The binder covers a surface of p53 and DNA damage-regulated protein 1 from Allomyces macrogynus where helices lie beside an exposed strand. All structures and effects on binding here are model predictions, untested by experiment.

Target: MASARRASPPANHSSAASTNQNAANTDEYLTALATAEQLVEDIAAAQRLLADLDRQRTANREALTHLRKASTPKTKGWMDLGGMLVRLETPQIIQRLLKDQETIDEESTKARNTIQAKFRALEQLQQSNAERARQFELRASQS

Starting nanobody: QVQLVESGGGLVQPGRSLRLSCAASGYTIGGGASAWYRQAPGKQRELVASIVGRGIILYADSVKGRFTISRDNGKNTVYLQMNSLKPEDTAVYYCNVNDDSYWGQGTQVTVSS

Predicted complex (target, then binder):
Amino acid sequence: MASARRASPPANHSSAASTNQNAANTDEYLTALATAEQLVEDIAAAQRLLADLDRQRTANREALTHLRKASTPKTKGWMDLGGMLVRLETPQIIQRLLKDQETIDEESTKARNTIQAKFRALEQLQQSNAERARQFELRASQS
Amino acid sequence: QVQLVESGGGLVQPGRSLRLSCAASGYTIGGGASAWYRQAPGKQRELVASIVGRGIILYADSVKGRFTISRDNGKNTVYLQMNSLKPEDTAVYYCNVNDDSYWGQGTQVTVSS
């Protein structure tokens, strides 16, 4: 589509409006690129959170397996709470870990949904940015 | 490849102390299950102490108050501080990580007059 040329003798409003619209279009394009960069960073952060949640889930599964196998009447359990070991019965420790696994599952689902939503937004924004870039180059080549 | 290198065993008199170390490579100790087991001749291997998850610790009744398990994630190492050693603590001590998946070769601890 046609773009404004600064050297053209203008109708008063058309020339001023074209110059302002080119500056506004450039600002919108640069803002859209910054938004896309933020979405990429947000997706990466959510992926790191999901990886950490996966590590926690695996560690809890290992702990549950160990507790079920290793707990006998001859063993006692403690939990480190705020730097102090607190005596807990093994069934209580197991129930805390099972609850933690439920929380981890919920947070993992949220993180996956966030990644999906932001990836979709990024795809839509990048399609629009590619279209804006083509329009920008068409205007530049008409200069 | 996972490797566990145990050290710190030896012969000591009753009442003395030893510190066992288990350095891991190829496996990250933090967050999972790390344990010390022991096996005396003619007996089954028994749990001595374990540290699992983010601060869950088990001790055998026979060692609580005398032994302390700890973990240094920066050095990827699990420790067993053994104080007030008794002749009945005599055994081969084994490091285990990832719940039965990886075992050290064992270190002999002998407590005798």

Numbering runs sequentially along each chain, without an antibody scheme. Initially, the binder's CDR2 pairs backbones with the target strand from Lys76 to Asp80, while CDR3 meets the helix bearing target His66. Replacements are always in the binder, and each trial modifies the incumbent, the best design so far.

## Trial 1

With Gly32Arg + Asn98Gly, the binder likely ranks above the starting design and becomes the incumbent. In CDR1, Gly32 only grazed target Glu62, whereas arginine lies against it and forms a salt bridge. CDR3 position 98 remains marginal. The charge pair is the plausible cause, though neither replacement is tested alone.

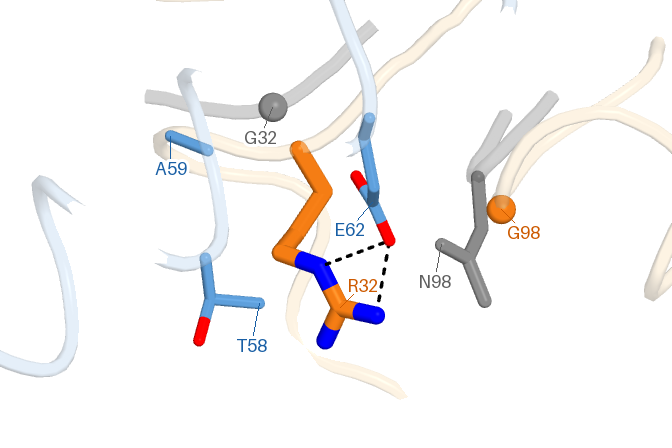
Gly32Arg + Asn98Gly near target Ala59 and Glu62, with old side chains gray, new ones orange and target residues blue. The close-ups each come from a single predicted structure, whose polar contacts are dashed; a bond that most other predictions lack is treated as absent in the text.

## Trial 2

Given Ala33Val + Gly55Asn, the variant is expected to surpass the incumbent, and both replacements carry forward. Val33 keeps alanine's backbone hydrogen bond to target Glu62 and adds packing against Glu62, Ala63 and His66. In CDR2, Asn55 hydrogen-bonds to the backbone of target Asp80, which glycine had stopped doing in the incumbent. Both may help, but the pose also shifts.

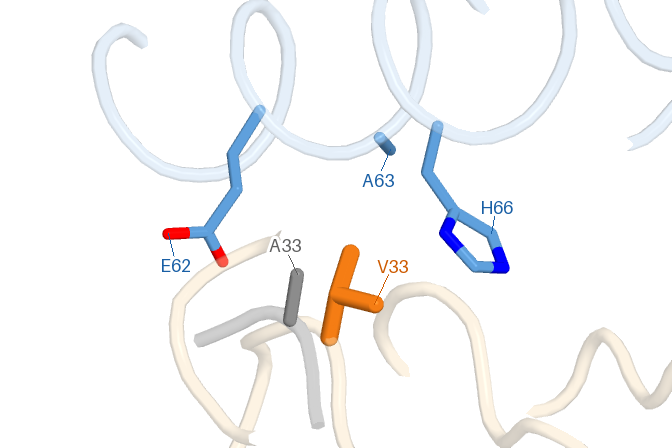
Ala33Val beside target Glu62, Ala63 and His66.

## Trial 3

Ser50Thr + Tyr59Phe is predicted to diminish affinity greatly. Thr50 keeps serine's hydrogen bond to target His66 but loses its packing. Phe59 leans on target Trp78 and gives up tyrosine's backbone bond to Lys76. Even conservative replacements may disturb a close fit.

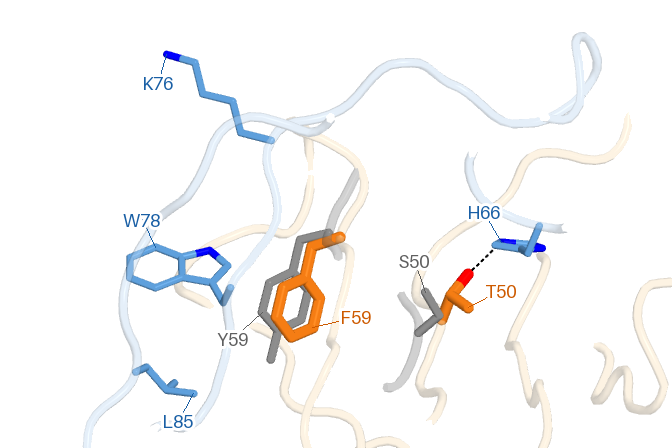
Ser50Thr + Tyr59Phe near target His66, Lys76 and Trp78.

## Trial 4

Compared with the incumbent, the binder carrying Arg32Leu + Gly98Asn shows a large predicted loss of affinity. Leucine still touches target Glu62 but cannot form arginine's salt bridge, and contact with Ala59 disappears. Position 98 is peripheral either way, so the missing charge is the likelier explanation.

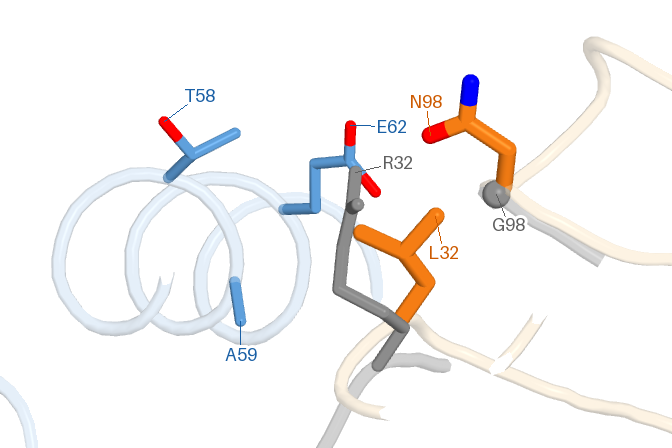
Arg32Leu + Gly98Asn near target Ala59 and Glu62.

## Trial 5

Swapped into the incumbent, Gly31Leu + Gly53Thr + Asp99Lys boosts modelled binding, and all three carry forward. Thr53 reaches target Leu97 where glycine had no steady contact, and binder Ile56 gains target Leu88. Leu31 only brushes the helix. Lys99 surrenders aspartate's hydrogen bonds to target His66 and salt bridge to Lys69. Added nonpolar contact may outweigh those losses.

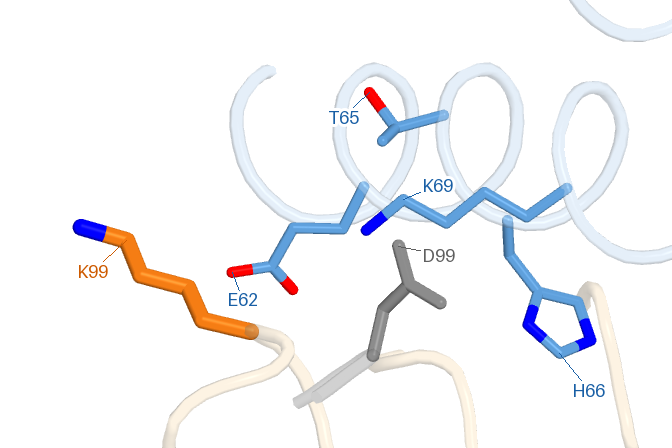
Asp99Lys near target Glu62, His66 and Lys69.

## Trial 6

For Leu58Trp + Tyr59Lys, the prediction is far worse binding. Leu58 rested on target Leu67 and Thr75, but the larger tryptophan lies against Lys76 and Gly77 instead. Lys59 loses the backbone bond to target Lys76, and binder Asp61 loses its own to Lys74, suggesting that the strand pairing loosens.

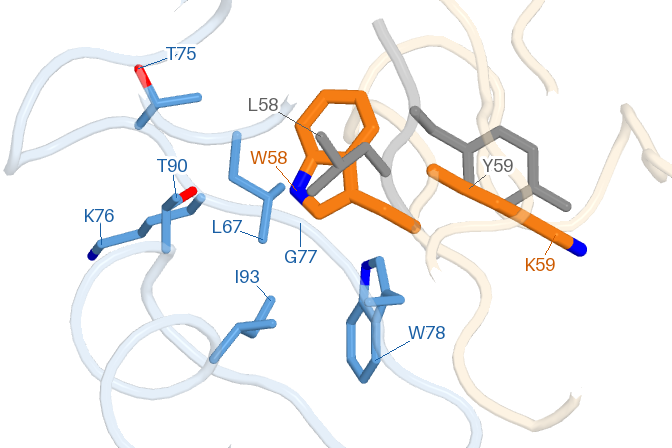
Leu58Trp + Tyr59Lys near target Leu67, Thr75, Lys76 and Gly77.

## Trial 7

With Arg32Gln + Ile56Lys, the binder likely ranks far below the incumbent. No reliable pose emerges, so the new contacts are unknown. Glutamine lacks the charge that paired with target Glu62, and lysine brings a charge where isoleucine nestled among target Met79, Leu88 and Ile93. Either could be costly.

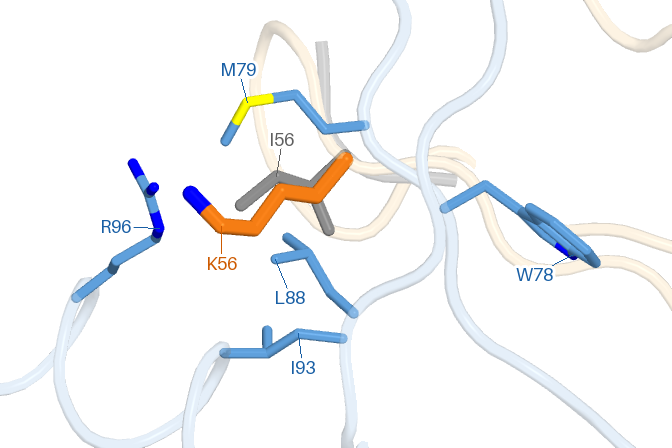
Ile56Lys, laid onto the incumbent's pose, near target Met79, Leu88 and Ile93.

## Trial 8

Given Ile57Gly + Leu58Glu + Asp100Asn, the variant is expected to fall far short of the incumbent, and its placement is again uncertain. Glycine could loosen the backbone paired with target Trp78, glutamate is a poor partner for target Leu67, and asparagine cannot keep the salt bridge to target Lys69. These effects cannot be separated.

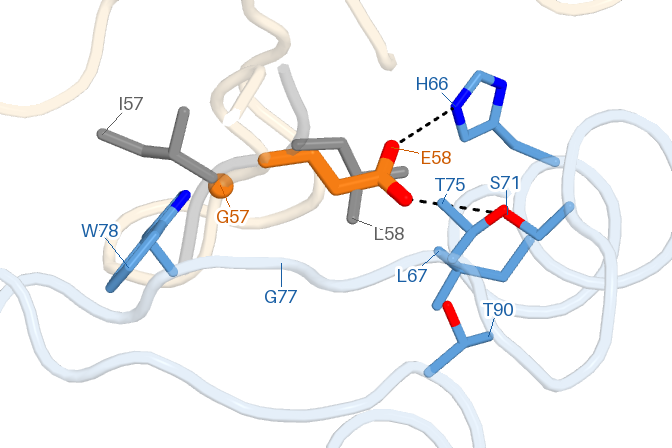
Ile57Gly + Leu58Glu near target Leu67, Thr75 and Trp78.

## Trial 9

Predicted affinity drops sharply with Ser50Gly + Tyr59Met. Methionine preserves the backbone bond to target Lys76, but glycine loses serine's hydrogen bond and packing with target His66. Binder Leu47 also leaves that histidine. Together with trial 3, this suggests Ser50 matters, although position 59 changes both times.

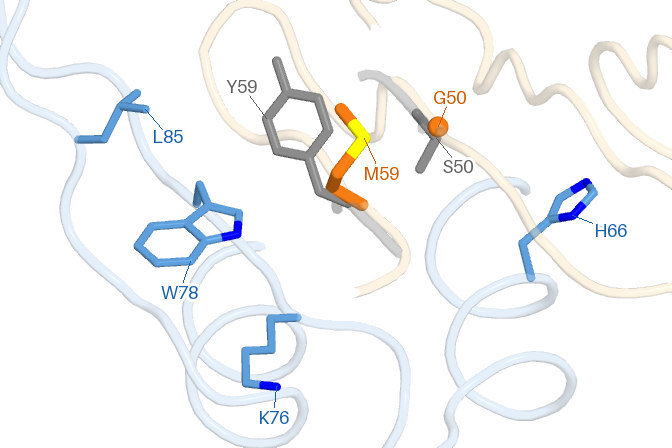
Ser50Gly + Tyr59Met near target His66, Lys76 and Trp78.

## Trial 10

The binder carrying Gly30Ser + Ile57Phe + Lys99Asp shows about the same predicted affinity as the incumbent, which stays. Position 30 still makes no steady contact. Phe57 keeps the backbone bond to target Trp78 and adds Leu85, while Asp99 recovers target His66 and Lys69. Losses elsewhere, including binder Thr53's contact with target Leu97, may cancel these gains.

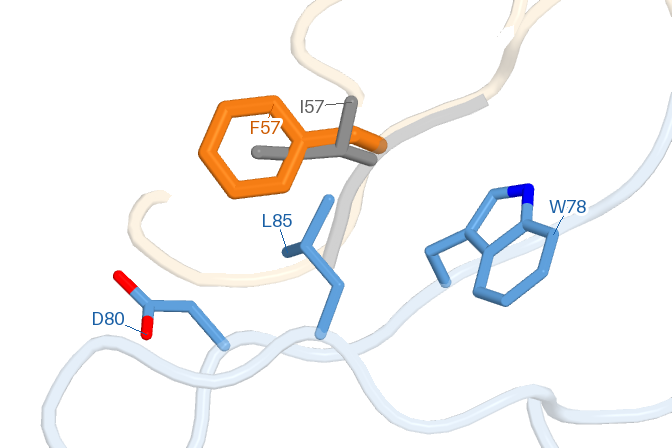
Ile57Phe beside target Trp78, Asp80 and Leu85.

## Trial 11

Introducing Ala35Gln + Asp100Trp severely impairs modelled binding and leaves no dependable pose. Ala35 sat at the fringe of target His66, where glutamine may not fit. Tryptophan removes the charge that paired with target Lys69. This trial alone cannot distinguish the two.

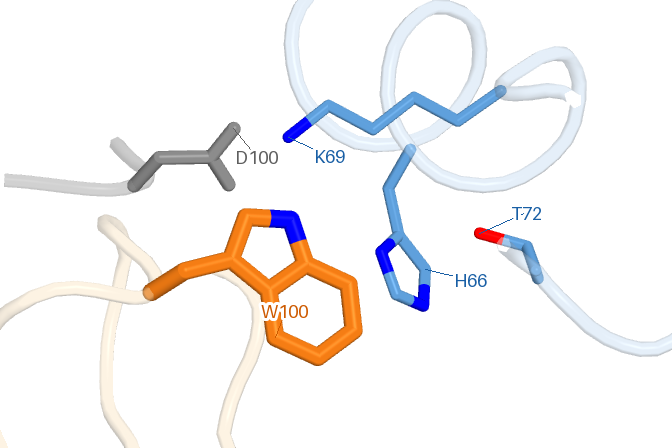
Asp100Trp near target His66, Lys69 and Thr72.

## Trial 12

The computed verdict on Leu31Thr + Tyr59His + Lys99Glu is worse binding. Thr31 remains peripheral, and His59 keeps the backbone bond to target Lys76. Glu99 gains a hydrogen bond to target His66 and a salt bridge to Lys69, yet binder Ile56 and Lys64 lose target Leu88 and Leu85, respectively. The new polar contacts apparently do not compensate.

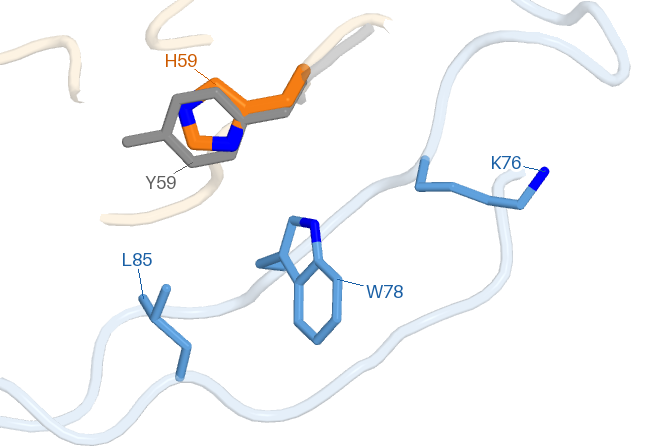
Tyr59His beside target Lys76, Trp78 and Leu85.

## Trial 13

With Ile57Trp + Lys99Phe, the binder likely ranks below the incumbent. Trp57 retains the backbone bond to target Trp78 and spreads onto Asp80 and Leu85. Phe99 lies along the helix that lysine hardly reached. However, binder Asn55 loses its side-chain hold on target Asp80, perhaps crowded by the tryptophan.

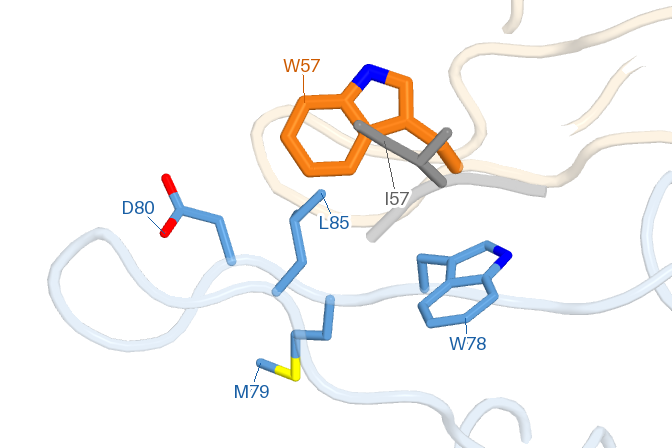
Ile57Trp beside target Trp78, Asp80 and Leu85.

## Trial 14

Given Leu31Phe + Val52Trp, the variant is expected to bind far less well than the incumbent. Phe31 settles against target Gln56, which leucine only skimmed. Trp52 adds target His66 to valine's partners, Ala63 and Leu67, but the pose shifts and binder Val33 and Leu47 lose His66. Tryptophan is probably too large here.

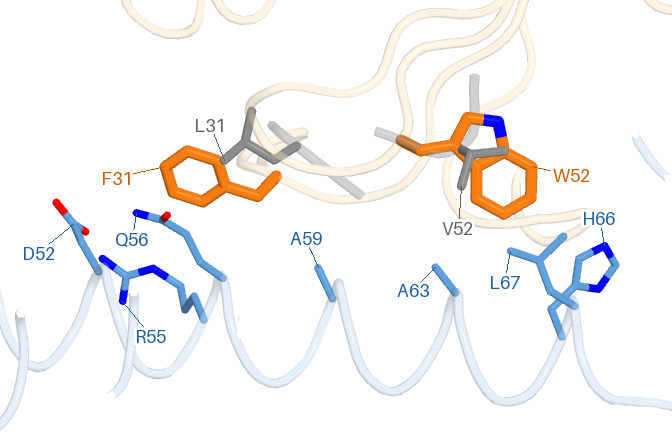
Leu31Phe + Val52Trp near target Gln56, Ala63, His66 and Leu67.

## Trial 15

Predicted affinity is roughly retained with Tyr59Trp + Asp100Trp, so the incumbent stays. Trp59 keeps the backbone bond to target Lys76 and adds packing on Trp78 and Leu85. Trp100 trades the salt bridge to target Lys69 for nonpolar contact with it. Its tolerance here points to Ala35Gln as the likelier problem in trial 11.

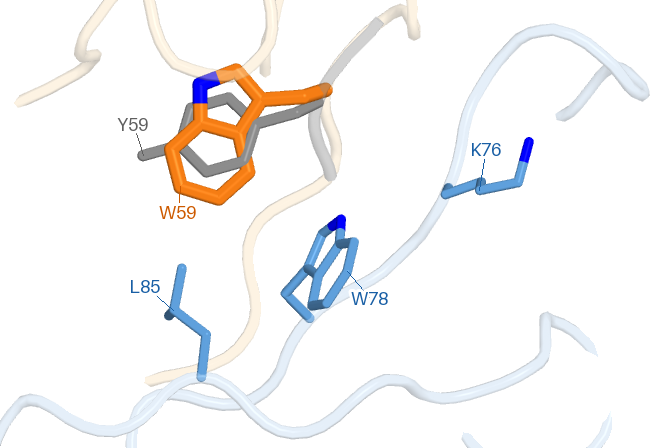
Tyr59Trp beside target Lys76, Trp78 and Leu85.

## Trial 16

Against the incumbent, Ile57Ser + Leu58Tyr brings a predicted loss of affinity. Ser57 keeps the backbone bond to target Trp78. Tyr58 retains leucine's partners and adds others, including target Ile93 and a hydrogen bond to Thr90, while binder Asn55 loses packing on target Asp80. The contacts do not readily explain the decline.

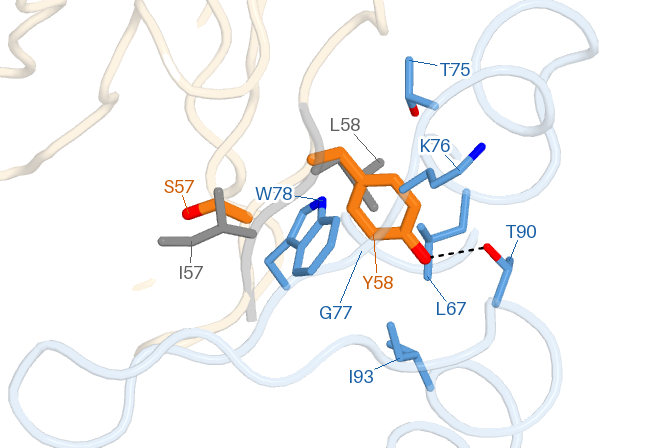
Ile57Ser + Leu58Tyr near target Leu67, Trp78, Thr90 and Ile93.

## Trial 17

Swapped in together, Leu31Arg + Arg32Tyr + Gly98Ile impairs modelled binding. Arg31 gains a salt bridge to target Asp52 but approaches the like-charged Arg55. Tyr32 covers target Thr58, Ala59 and Glu62 without the former salt bridge, and Ile98 stays marginal. Repulsion and the lost charge pair may both contribute.

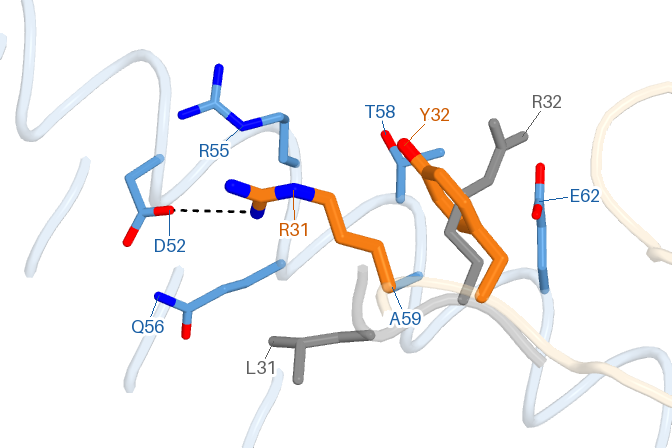
Leu31Arg + Arg32Tyr near target Asp52, Arg55 and Glu62.

## What the predictions favor

The best design comes from trial 5 and is predicted to bind far better than the start, with a confidently modelled interface. It carries Gly31Leu + Gly32Arg + Ala33Val + Gly53Thr + Gly55Asn + Asn98Gly + Asp99Lys.

Final nanobody: QVQLVESGGGLVQPGRSLRLSCAASGYTIGLRVSAWYRQAPGKQRELVASIVTRNIILYADSVKGRFTISRDNGKNTVYLQMNSLKPEDTAVYYCNVGKDSYWGQGTQVTVSS

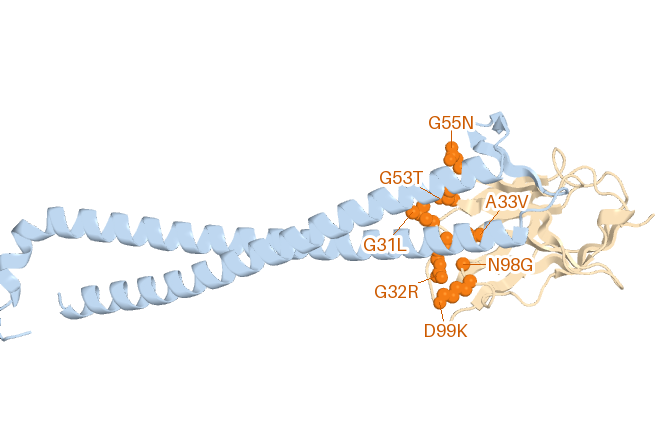
The final complex, with the target pale blue, the binder pale orange and side chains differing from the start as orange spheres.

Along the target strand, the predictions favor backbone pairing from binder Asn55, Ile57, Tyr59 and Asp61 to target Asp80, Trp78, Lys76 and Lys74, respectively. Aliphatic binder side chains suit the neighboring nonpolar surface: Ile56 against target Met79, Leu88 and Ile93, and Leu58 against Leu67. Binder Thr53 extends this contact to target Leu97.

On the helix, they favor a positive charge at binder position 32 for target Glu62, and compact binder residues around target Ala63 and His66: Val33, Ala35, Val52 and hydrogen-bonding Ser50. Salt bridges from CDR3 to target Lys69 appear optional, and tryptophan at binder position 59 seems tolerated.

The changes to avoid, all inferred from combined replacements, are removing the charge at binder position 32, adding charge at 56 or 58, replacing Ser50, and adding bulk at 35, 52 or 58. Extra contacts offer little predicted benefit when they displace existing ones.